# Fitting an antibody to an acidic site on a receiver domain

Carboxylates are costly to strip of water, so a binder covering them must offer charges or hydrogen bonds in return while also fitting any hydrophobic side chains nearby. That was the problem facing an antibody Fv directed at a response regulator receiver domain-containing protein from Bacteroidota. All structures and binding outcomes here were predicted from modelled interfaces, not measured.

Target sequence: MNKHSSLNILLADDDAIDRELFIEGINHTGITYTINEVENGEQVLSYLSGGIEKPDLIILDLNMPVKDGRSTLKELKNQDQFKRIPVVIMSTSNSKFDIALAYDNGANLFVVKPDDFKELVHLLTSLFSVFSPSLHLLRHHN

Starting Fv: VH: EVTLKESGPALVKPTQTLTLTCTFSGFSLSHGARNLGWIRQPPGKALEWLANISSDDRKSYNPSLKNRLTISKDTSKNQVVLTMTNMDPVDTATYYCARVAFNRFHVWGQGTMVTVSS VL: DIQMTQSPSSLSASVGDRVTITCLASEDIDEFLAWYQQKPGKAPKLLIYAASFLKSGVPSRFSGSGSGTDYTLTISSLQPEDFATYYCQQDYSKNGTFGGGTKVEIK

Folding the sequences together gives this model.
């Protein structure tokens, strides 16, 4: 059985309650994970530049103070050392402009934040099934 | 830190319209999936949800009170306003505002007591 | 709408007692249930969400359990600060409803 033993997640969102609820949602999926939390795009970049452990996945909110998710995504995907880390945008925006811009700048997925916990759990269960051994996301790329 | 504070009249006459303001800090309703709601509690009785408003201006109301309630926000002032028409003595209660996520009330204001009497 | 029936409506207990409060939903709410504590003159405080998950900072003597329509809040060893009224609330639907409350009083 060749299952991924733990998923390393970097969660970027400026709202502590939204971060708590995301973690509540993951806990209901039953996956094994580690998570690091940051509050803005500047902290995303600092974490990646200063850390010895790169995340398997970045969950990135669009609207954050100091440095927003739009700028952060663009900067991440413009750097050779970070551009292969999968980025999922998780935003309240349903704007066709924001969605198109995110994909143009290299987001792997754009998710509109659910306002219902059951929907959040279903979303996260589906999202994390992509990290199964049968799928080759950029987790083994150096 | 998230904080909320209710303000409005302590006394309202029957048939008048009640206007309550929730002033909040520690988050913004200009973006994000953030909701704020109103709950009331008559003296010695259970909690009753009234209305919610989201950052994208989606609104929901208690169906039994829907025709009497209006909720709105002013994101520049960090305020949410609840209006309740045709007040009656049975509407005497403590009124709370709260930060809402996934239909739960995560952080509450201290509440404001509103008495409806002649 | 989903009706929530709490029992008992009140109970008397001593410090150190194990206290159990039940909440029955009129239909299956799939563990979308929250518990609140309210002390006299204070606003309610969220204790438990998703039937069994303790909110950060809530003492471990509080626990929640249940599934389907039947849910339970347990306080394993009652402390003086735990004398309060407890409310359940379903968060399965957007029109979340509260139970009638259970007042826990000193014996």
């Amino acid at each position: 059985m060749n299952k991924h033993s733990s998923l390393n997640i970097l969660l970027a969102d400026d709202d502590a309650i939204d971060r708590e609820l995301f973690i509540e949602g993951i806990n209901h999926t039953g996956i094994t994970y580690t998570i690091n939390e940051v509050e803005n795009g500047e902290q995303v970049l600092s974490y990646l530049s200063g850390g010895i452990e790169k995340p398997d996945l970045i969950i990135l909110d669009l609207n954050m103070p100091v440095k927003d998710g739009r700028s952060t995504l663009k900067e991440l995907k413009n750097q050779d050392q970070f551009k292969r880390i999968p980025v999922v945008i998780m935003s309240t925006s349903n704007s066709k402009f924001d969605i198109a811009l995110a994909y143009d700048n290299g987001a792997n997925l754009f998710v509109v934040k659910p306002d219902d916990f059951k929907e959040l759990v279903h979303l996260l269960t589906s999202l994390f099934s992509v990290f199964s051994p049968s799928l080759h996301l950029l987790r083994h790329h150096n | 830190e998230v904080t909320l504070k209710e303000s409005g009249p302590a006394l309202v006459k029957p048939t008048q319209t009640l206007t309550l303001t929730c002033t909040f800090s520690g988050f913004s309703l200009s973006h994000g999936a953030r909701n704020l709601g109103w709950i009331r509690q008559p003296p010695g009785k259970a909690l009753e949800w009234l209305a919610n408003i989201s950052s994208d201006d989606r609104k929901s109301y208690n169906p039994s009170l829907k025709n009497r309630l209006t909720i709105s926000k002013d994101t520049s002032k960090n305020q949410v306003v609840l209006t309740m028409t045709n007040m009656d003595p049975v509407d005497t209660a403590t009124y709370y505002c709260a930060r809402v996520a996934f239909n739960r009330f995560h952080v509450w204001g201290q509440g404001t007591m509103v008495t409806v009497s002649s | 709408d989903i009706q929530m029936t709490q029992s008992p409506s009140s109970l008397s207990a001593s410090v150190g007692d194990r206290v159990t409060i039940t909440c029955l939903a009129s239909e299956d709410i799939d563990e979308f249930l929250a518990w609140y504590q309210q002390k006299p003159g204070k606003a309610p405080k969220l204790l438990i969400y998703a039937a069994s998950f303790l909110k950060s900072g809530v003492p471990s003597r509080f626990s929640g359990s249940g599934s389907g329509t039947d849910y339970t809040l347990t306080i394993s060893s009652l402390q003086p600060e735990d004398f309060a009224t407890y409310y359940c609330q379903q968060d399965y639907s957007k029109n979340g409803t509260f139970g009638g409350g259970t007042k826990v009083e000193i014996k």

Numbering is sequential along each chain. Each mutant was built on and compared with the template, meaning the best design so far.

## Heavy-chain Arg34Asn/Phe102Leu/His106Leu, light-chain Ala50Tyr

In the starting heavy chain, Arg34 formed salt bridges with target Asp14 and Asp15, Phe102 nestled among target Leu21, Asp115, Asp116, Phe117 and Leu120, and His106 lay against target Ile17 and Leu21. Light-chain Ala50 touched target Glu24 and His28.

Predicted binding was greatly reduced. No reliable pose emerged, so the lost charge and altered packing were only suspects.

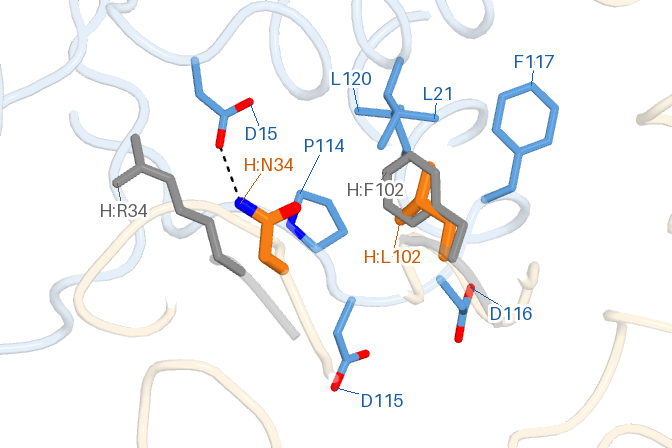
Heavy-chain Phe102Leu/Arg34Asn near target Asp15, Leu21 and Phe117, with old side chains gray, new ones orange and target residues blue. In every panel, a dashed line is a polar contact in that particular model; only those that persist from model to model count as bonds in the text.

## Heavy-chain Arg34His/Phe102Lys, light-chain Lys55Tyr

This mutant replaced the same heavy-chain arginine and phenylalanine, along with a light-chain lysine paired with target Glu20.

The modelled interface deteriorated sharply, leaving the placement uncertain. Mostly neutral histidine and charged lysine probably made poor substitutes for a cation and a hydrophobic ring, respectively.

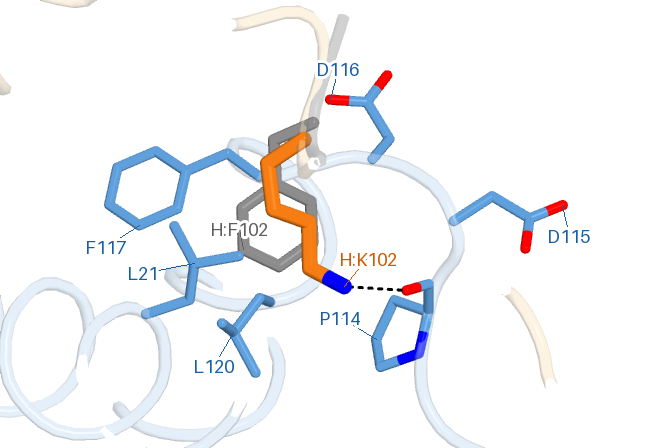
Heavy-chain Phe102Lys beside target Leu21, Phe117 and Leu120.

## Heavy-chain Arg34Pro/Arg99His/Arg104Lys, light-chain Ser56Gly

Like heavy-chain Arg34, the other arginines bridged to target acids: Arg99 to Asp15 and Asp18, and Arg104 to Glu24. Light-chain Ser56 grazed target Glu20.

Predicted affinity was far lower, and new contacts could not be assigned. Withdrawing positive charge from the aspartate cluster was a plausible cause, as was proline distorting CDR-H1.

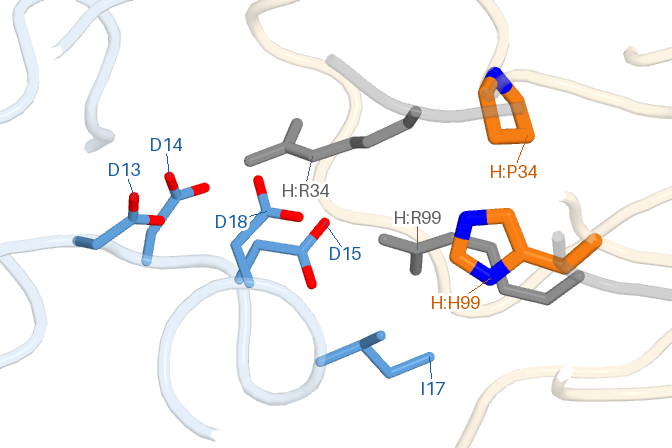
Heavy-chain Arg99His/Arg34Pro near target Asp14, Asp15 and Asp18.

## Heavy-chain Arg34Trp/Ala101Gly

Here tryptophan replaced the arginine facing target Asp14 and Asp15, while glycine replaced an alanine resting on target Leu21.

The pair was predicted to weaken binding severely and gave no trustworthy complex. Presumably bulk could not stand in for charge, though glycine may also have loosened CDR-H3.

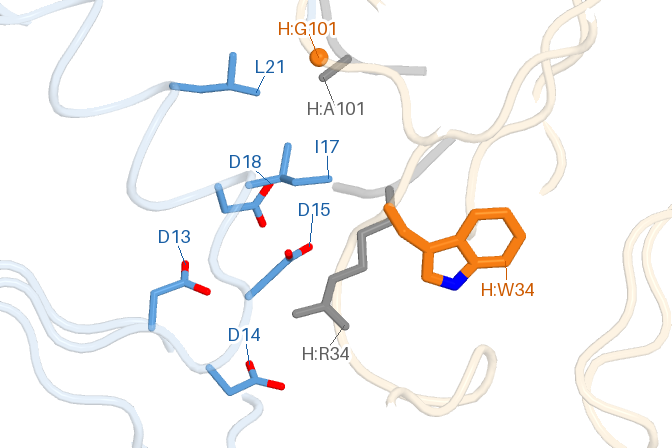
Heavy-chain Arg34Trp/Ala101Gly with target Asp14, Asp15 and Leu21.

## Heavy-chain Arg34Asn/His106Met, light-chain Phe53Thr

The aspartate-facing arginine changed together with the histidine on target Ile17 and Leu21 and a light-chain ring against target Asn27 and His28.

Predicted binding was again much reduced, with no dependable pose. Every mutant so far had lost heavy-chain Arg34, which implicated it without isolating it.

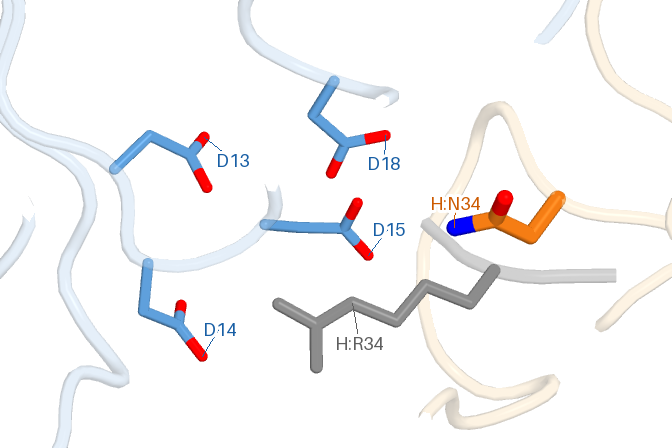
Heavy-chain Arg34Asn facing target Asp13, Asp14, Asp15 and Asp18.

## Heavy-chain Phe27Gln/Ala33Thr/Phe102Val

Heavy-chain Phe27 only brushed target Asp15, and Ala33 skimmed target Thr92 and Lys113, whereas Phe102 covered the hydrophobic patch.

Predicted binding was essentially unchanged, so the starting design remained the template. Gln27 grazed target Pro65 and Thr33 found no lasting partner. Val102 lost target Leu120 but kept Leu21 and Phe117, and its backbone hydrogen bonded to that of Asp115. A smaller hydrophobe apparently sufficed.

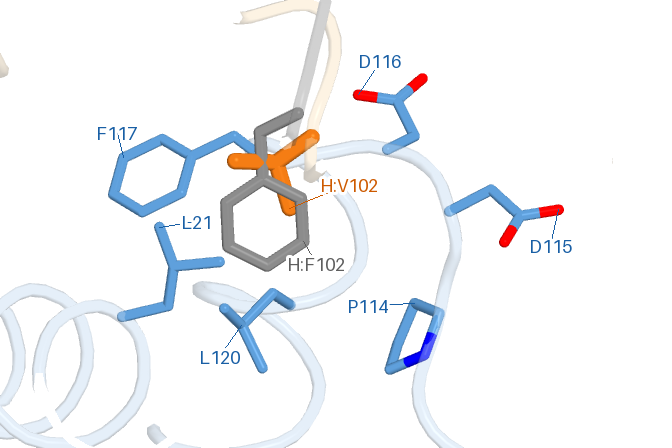
Heavy-chain Phe102Val with target Leu21, Asp115 and Phe117.

## Heavy-chain His106Tyr, light-chain Phe32Asn

The histidine had rested on target Ile17 and Leu21, and the phenylalanine on target Phe117 and Lys118.

The modelled interface improved greatly, and this mutant became the template. Heavy-chain Tyr106 kept the old packing and also reached target Glu24 with a hydrogen bond, while light-chain Asn32 hardly met target Lys118. Tyrosine's longer reach offered a likely explanation, although the mutations were not tested separately.

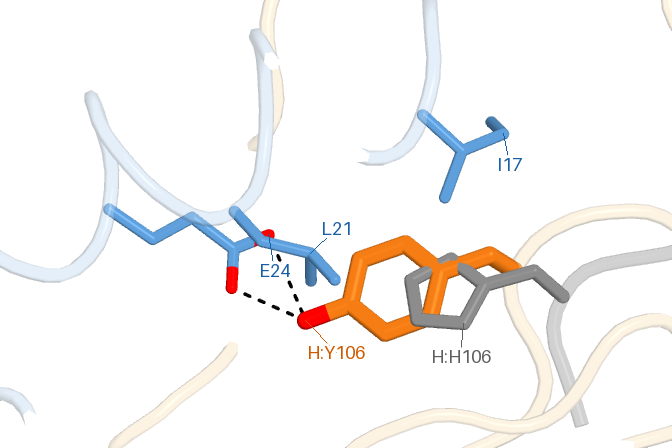
Heavy-chain His106Tyr against target Ile17, Leu21 and Glu24.

## Heavy-chain His31Asn/Ala33Leu

These CDR-H1 residues made only glancing contact, His31 with target Asn63 and Ala33 with target Thr92.

Predicted affinity stayed about level, and neither mutation was kept. Both new side chains packed against those partners, and heavy-chain Arg34 gained salt bridges to target Asp13 and Asp14, while light-chain Phe53 lost target Asn27. The contacts did not explain the lack of gain.

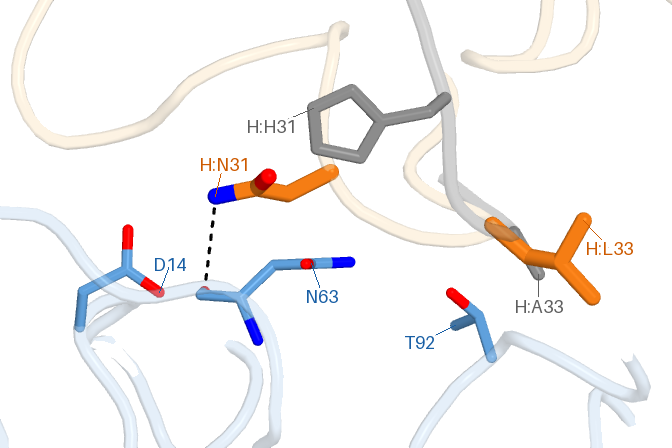
Heavy-chain Ala33Leu/His31Asn near target Asp14, Asn63 and Thr92.

## Heavy-chain Arg104Met/Tyr106His, light-chain Asn32Lys/Ser52Asp

Both heavy-chain residues engaged target Glu24. Light-chain Asn32 grazed target Lys118, and Ser52 had no regular partner.

With predicted binding about the same, the template stood. The pose shifted, and the Glu24 links and heavy-chain Arg58's salt bridge disappeared, but light-chain Lys32 paired with target Asp116 and CDR-H1 gained contacts. Gains and losses may have cancelled.

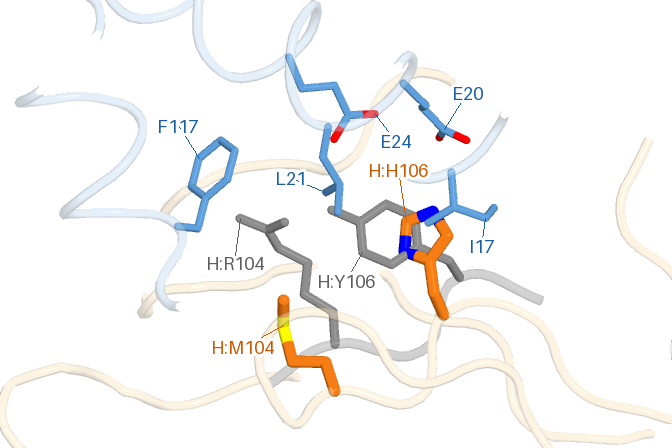
Heavy-chain Tyr106His/Arg104Met beside target Ile17, Leu21 and Glu24.

## Heavy-chain Arg34Ser/Arg58Asn, light-chain Asn32Gly

In this template, heavy-chain Arg34 paired with target Asp15 and Asp18, and Arg58 with target Asp115. Light-chain Asn32 just reached target Lys118.

Predicted affinity was much lower. None of the replacements held a contact, and heavy-chain Tyr106 let go of target Glu24. Short, neutral side chains probably left the target's carboxylates uncompensated.

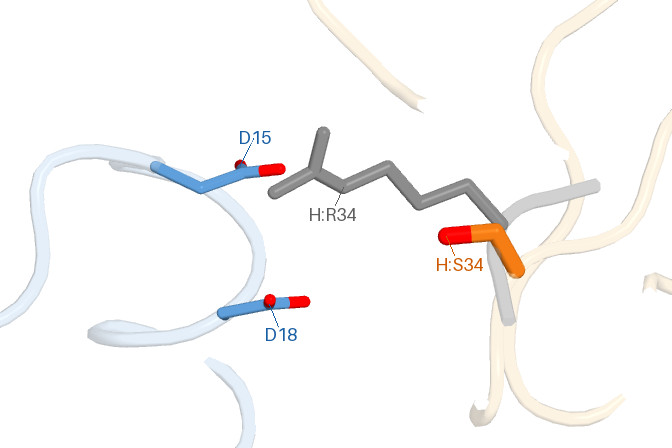
Heavy-chain Arg34Ser opposite target Asp15 and Asp18.

## Heavy-chain Gly32Tyr/Ala101Phe, light-chain Tyr49Arg/Ser56Arg

Heavy-chain Gly32 skimmed target Thr92, and Ala101 touched target Leu21. Light-chain Tyr49 lay against target Glu24 and Phe117 and hydrogen bonded to Asn27, while light-chain Ser56 was unengaged.

The modelled interface deteriorated badly, with no reliable placement. Crowding or the lost framework tyrosine could have been responsible, and extra positive charge did not compensate.

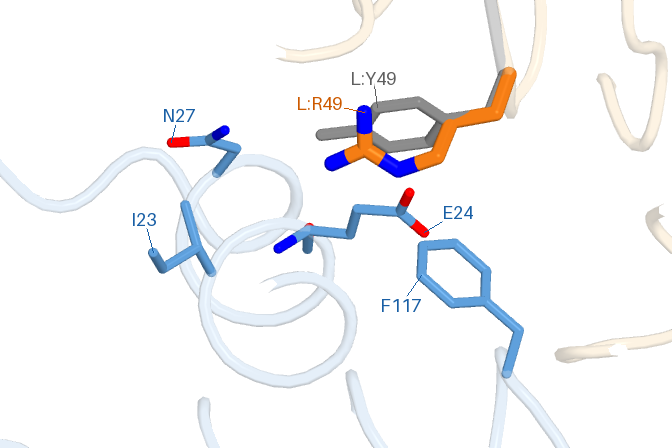
Light-chain Tyr49Arg, overlaid on the template's pose, near target Glu24, Asn27 and Phe117.

## Heavy-chain Ala33Leu/Asn103Arg/Arg104Met

Heavy-chain Ala33 brushed target Thr92, Asn103 lacked a consistent partner, and Arg104 bridged to target Glu24.

These mutations were predicted to strengthen binding and all entered the template. Leu33 packed against target Thr92, and Met104 grazed target Leu21. Arg103 gripped the side chain and backbone of target Asp115, which heavy-chain Arg58 released. Since the other mutations had appeared in neutral mutants, Arg103 was a plausible but unproven contributor. Heavy-chain Tyr106 lost its hydrogen bond to target Glu24, suggesting that bond was dispensable.

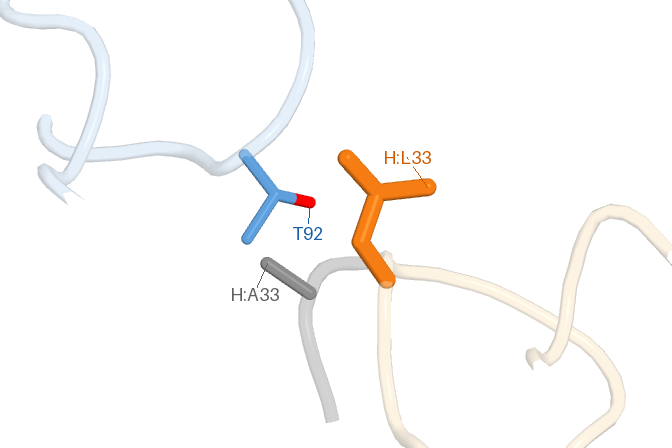
Heavy-chain Ala33Leu next to target Thr92.

## Heavy-chain Gly32Glu/Phe102Ile

The glycine scarcely reached target Thr92, while the phenylalanine still spanned the patch around target Leu21, Phe117 and Leu120.

Predicted binding hardly moved, and the template was retained. Ile102 kept target Leu21 and Phe117. Glu32 hydrogen bonded to target Asn63, Ser91 and Thr92 but sat close to Asp61. Charge repulsion and reduced hydrophobic packing may have offset the new bonds.

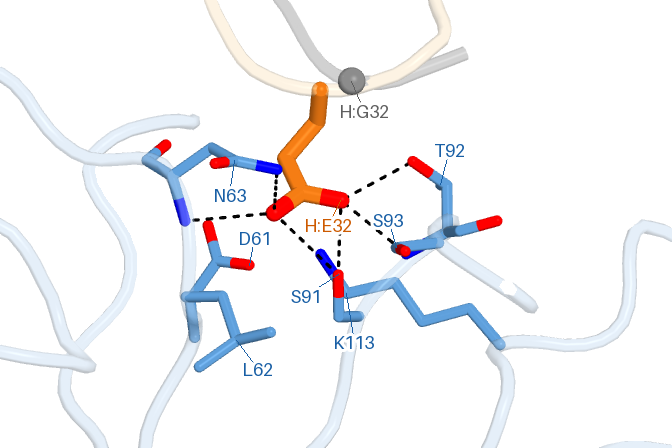
Heavy-chain Gly32Glu among target Asp61, Asn63, Ser91 and Thr92.

## Heavy-chain His31Thr/Ala101Val, light-chain Phe53His

Heavy-chain His31 now hydrogen bonded to target Asp14 and the Asn63 backbone, while heavy-chain Ala101 lightly touched target Ile17 and Leu21. Light-chain Phe53 leaned on target His28 and Phe117.

Predicted affinity was lower, and the mutant was dropped. Val101 packed against target Leu21 and His53 hydrogen bonded to target His28, but Thr31 lost the histidine's hydrogen bonds and heavy-chain Phe102 slipped off target Leu120. The losses perhaps outweighed the gains.

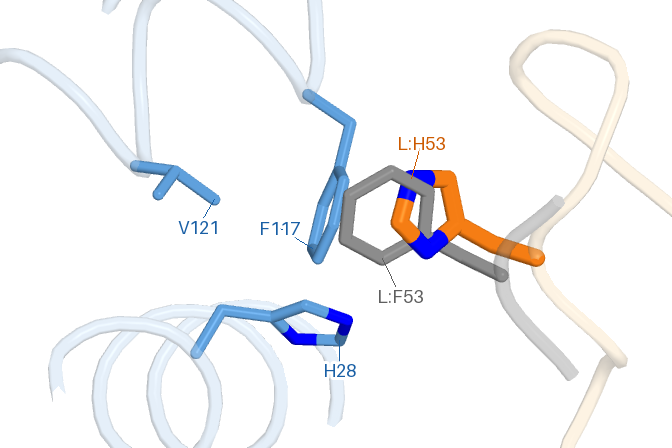
Light-chain Phe53His with target His28, Phe117 and Val121.

## Heavy-chain Ser30Asn/His31Asn, light-chain Phe53Val/Asp91Thr

Heavy-chain Ser30 and light-chain Asp91 had no persistent contacts. The histidine engaged target Asp14 and Asn63, and the phenylalanine target His28 and Phe117.

Predicted binding was improved, and all the mutations were kept. Heavy-chain Asn30 brushed target Asn63, and Asn31 hydrogen bonded to target Asp61. Light-chain Val53 retained the ring's partners and added target Glu24. Light-chain Thr91 stayed unengaged, though removing a negative charge may have suited this acidic site. No single mutation could be credited.

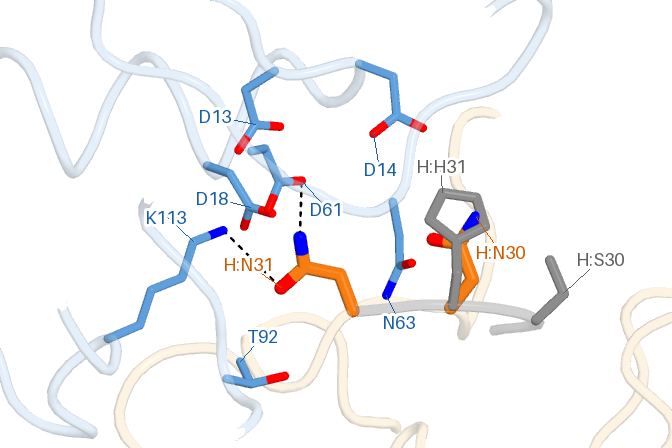
Heavy-chain His31Asn/Ser30Asn near target Asp14, Asp61 and Asn63, with the previous template overlaid on the new pose.

## What the predictions favored

That last mutant was the best overall, with predicted binding far better than at the start. It carried heavy-chain Ser30Asn/His31Asn/Ala33Leu/Asn103Arg/Arg104Met/His106Tyr and light-chain Phe32Asn/Phe53Val/Asp91Thr.

Final Fv: VH: EVTLKESGPALVKPTQTLTLTCTFSGFSLNNGLRNLGWIRQPPGKALEWLANISSDDRKSYNPSLKNRLTISKDTSKNQVVLTMTNMDPVDTATYYCARVAFRMFYVWGQGTMVTVSS VL: DIQMTQSPSSLSASVGDRVTITCLASEDIDENLAWYQQKPGKAPKLLIYAASVLKSGVPSRFSGSGSGTDYTLTISSLQPEDFATYYCQQTYSKNGTFGGGTKVEIK

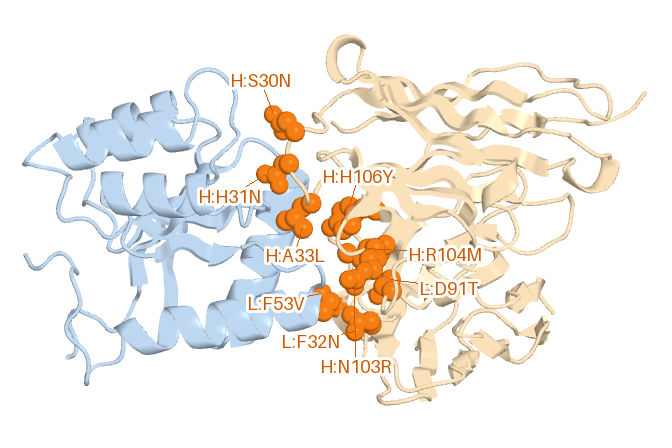
The final complex, with the target pale blue, the binder pale orange and side chains differing from the start as orange spheres.

The predictions favored arginines placed directly against the target's acids. Heavy-chain Arg34 ended up among target Asp13, Asp14, Asp18 and Asp61, heavy-chain Arg99 paired with Asp15 and Asp18, and heavy-chain Arg103 with Asp115. Light-chain Asp30 supplied the opposite charge for target Lys118.

They also favored hydrophobic cover for target Ile17, Leu21 and Phe117. Heavy-chain Tyr106 and Phe102 provided it, helped by light-chain Tyr49, Ala50 and Val53. Valine or isoleucine appeared tolerable at heavy-chain position 102, and a neutral hydrogen-bond donor at heavy-chain position 31 suited target Asp61.

The clearest thing to avoid was replacing heavy-chain Arg34: every mutant that did so had far lower predicted affinity, although each carried other mutations. Weaker evidence argued against enlarging heavy-chain Ala101 or replacing light-chain Tyr49, and extra contacts alone did not guarantee better predicted binding.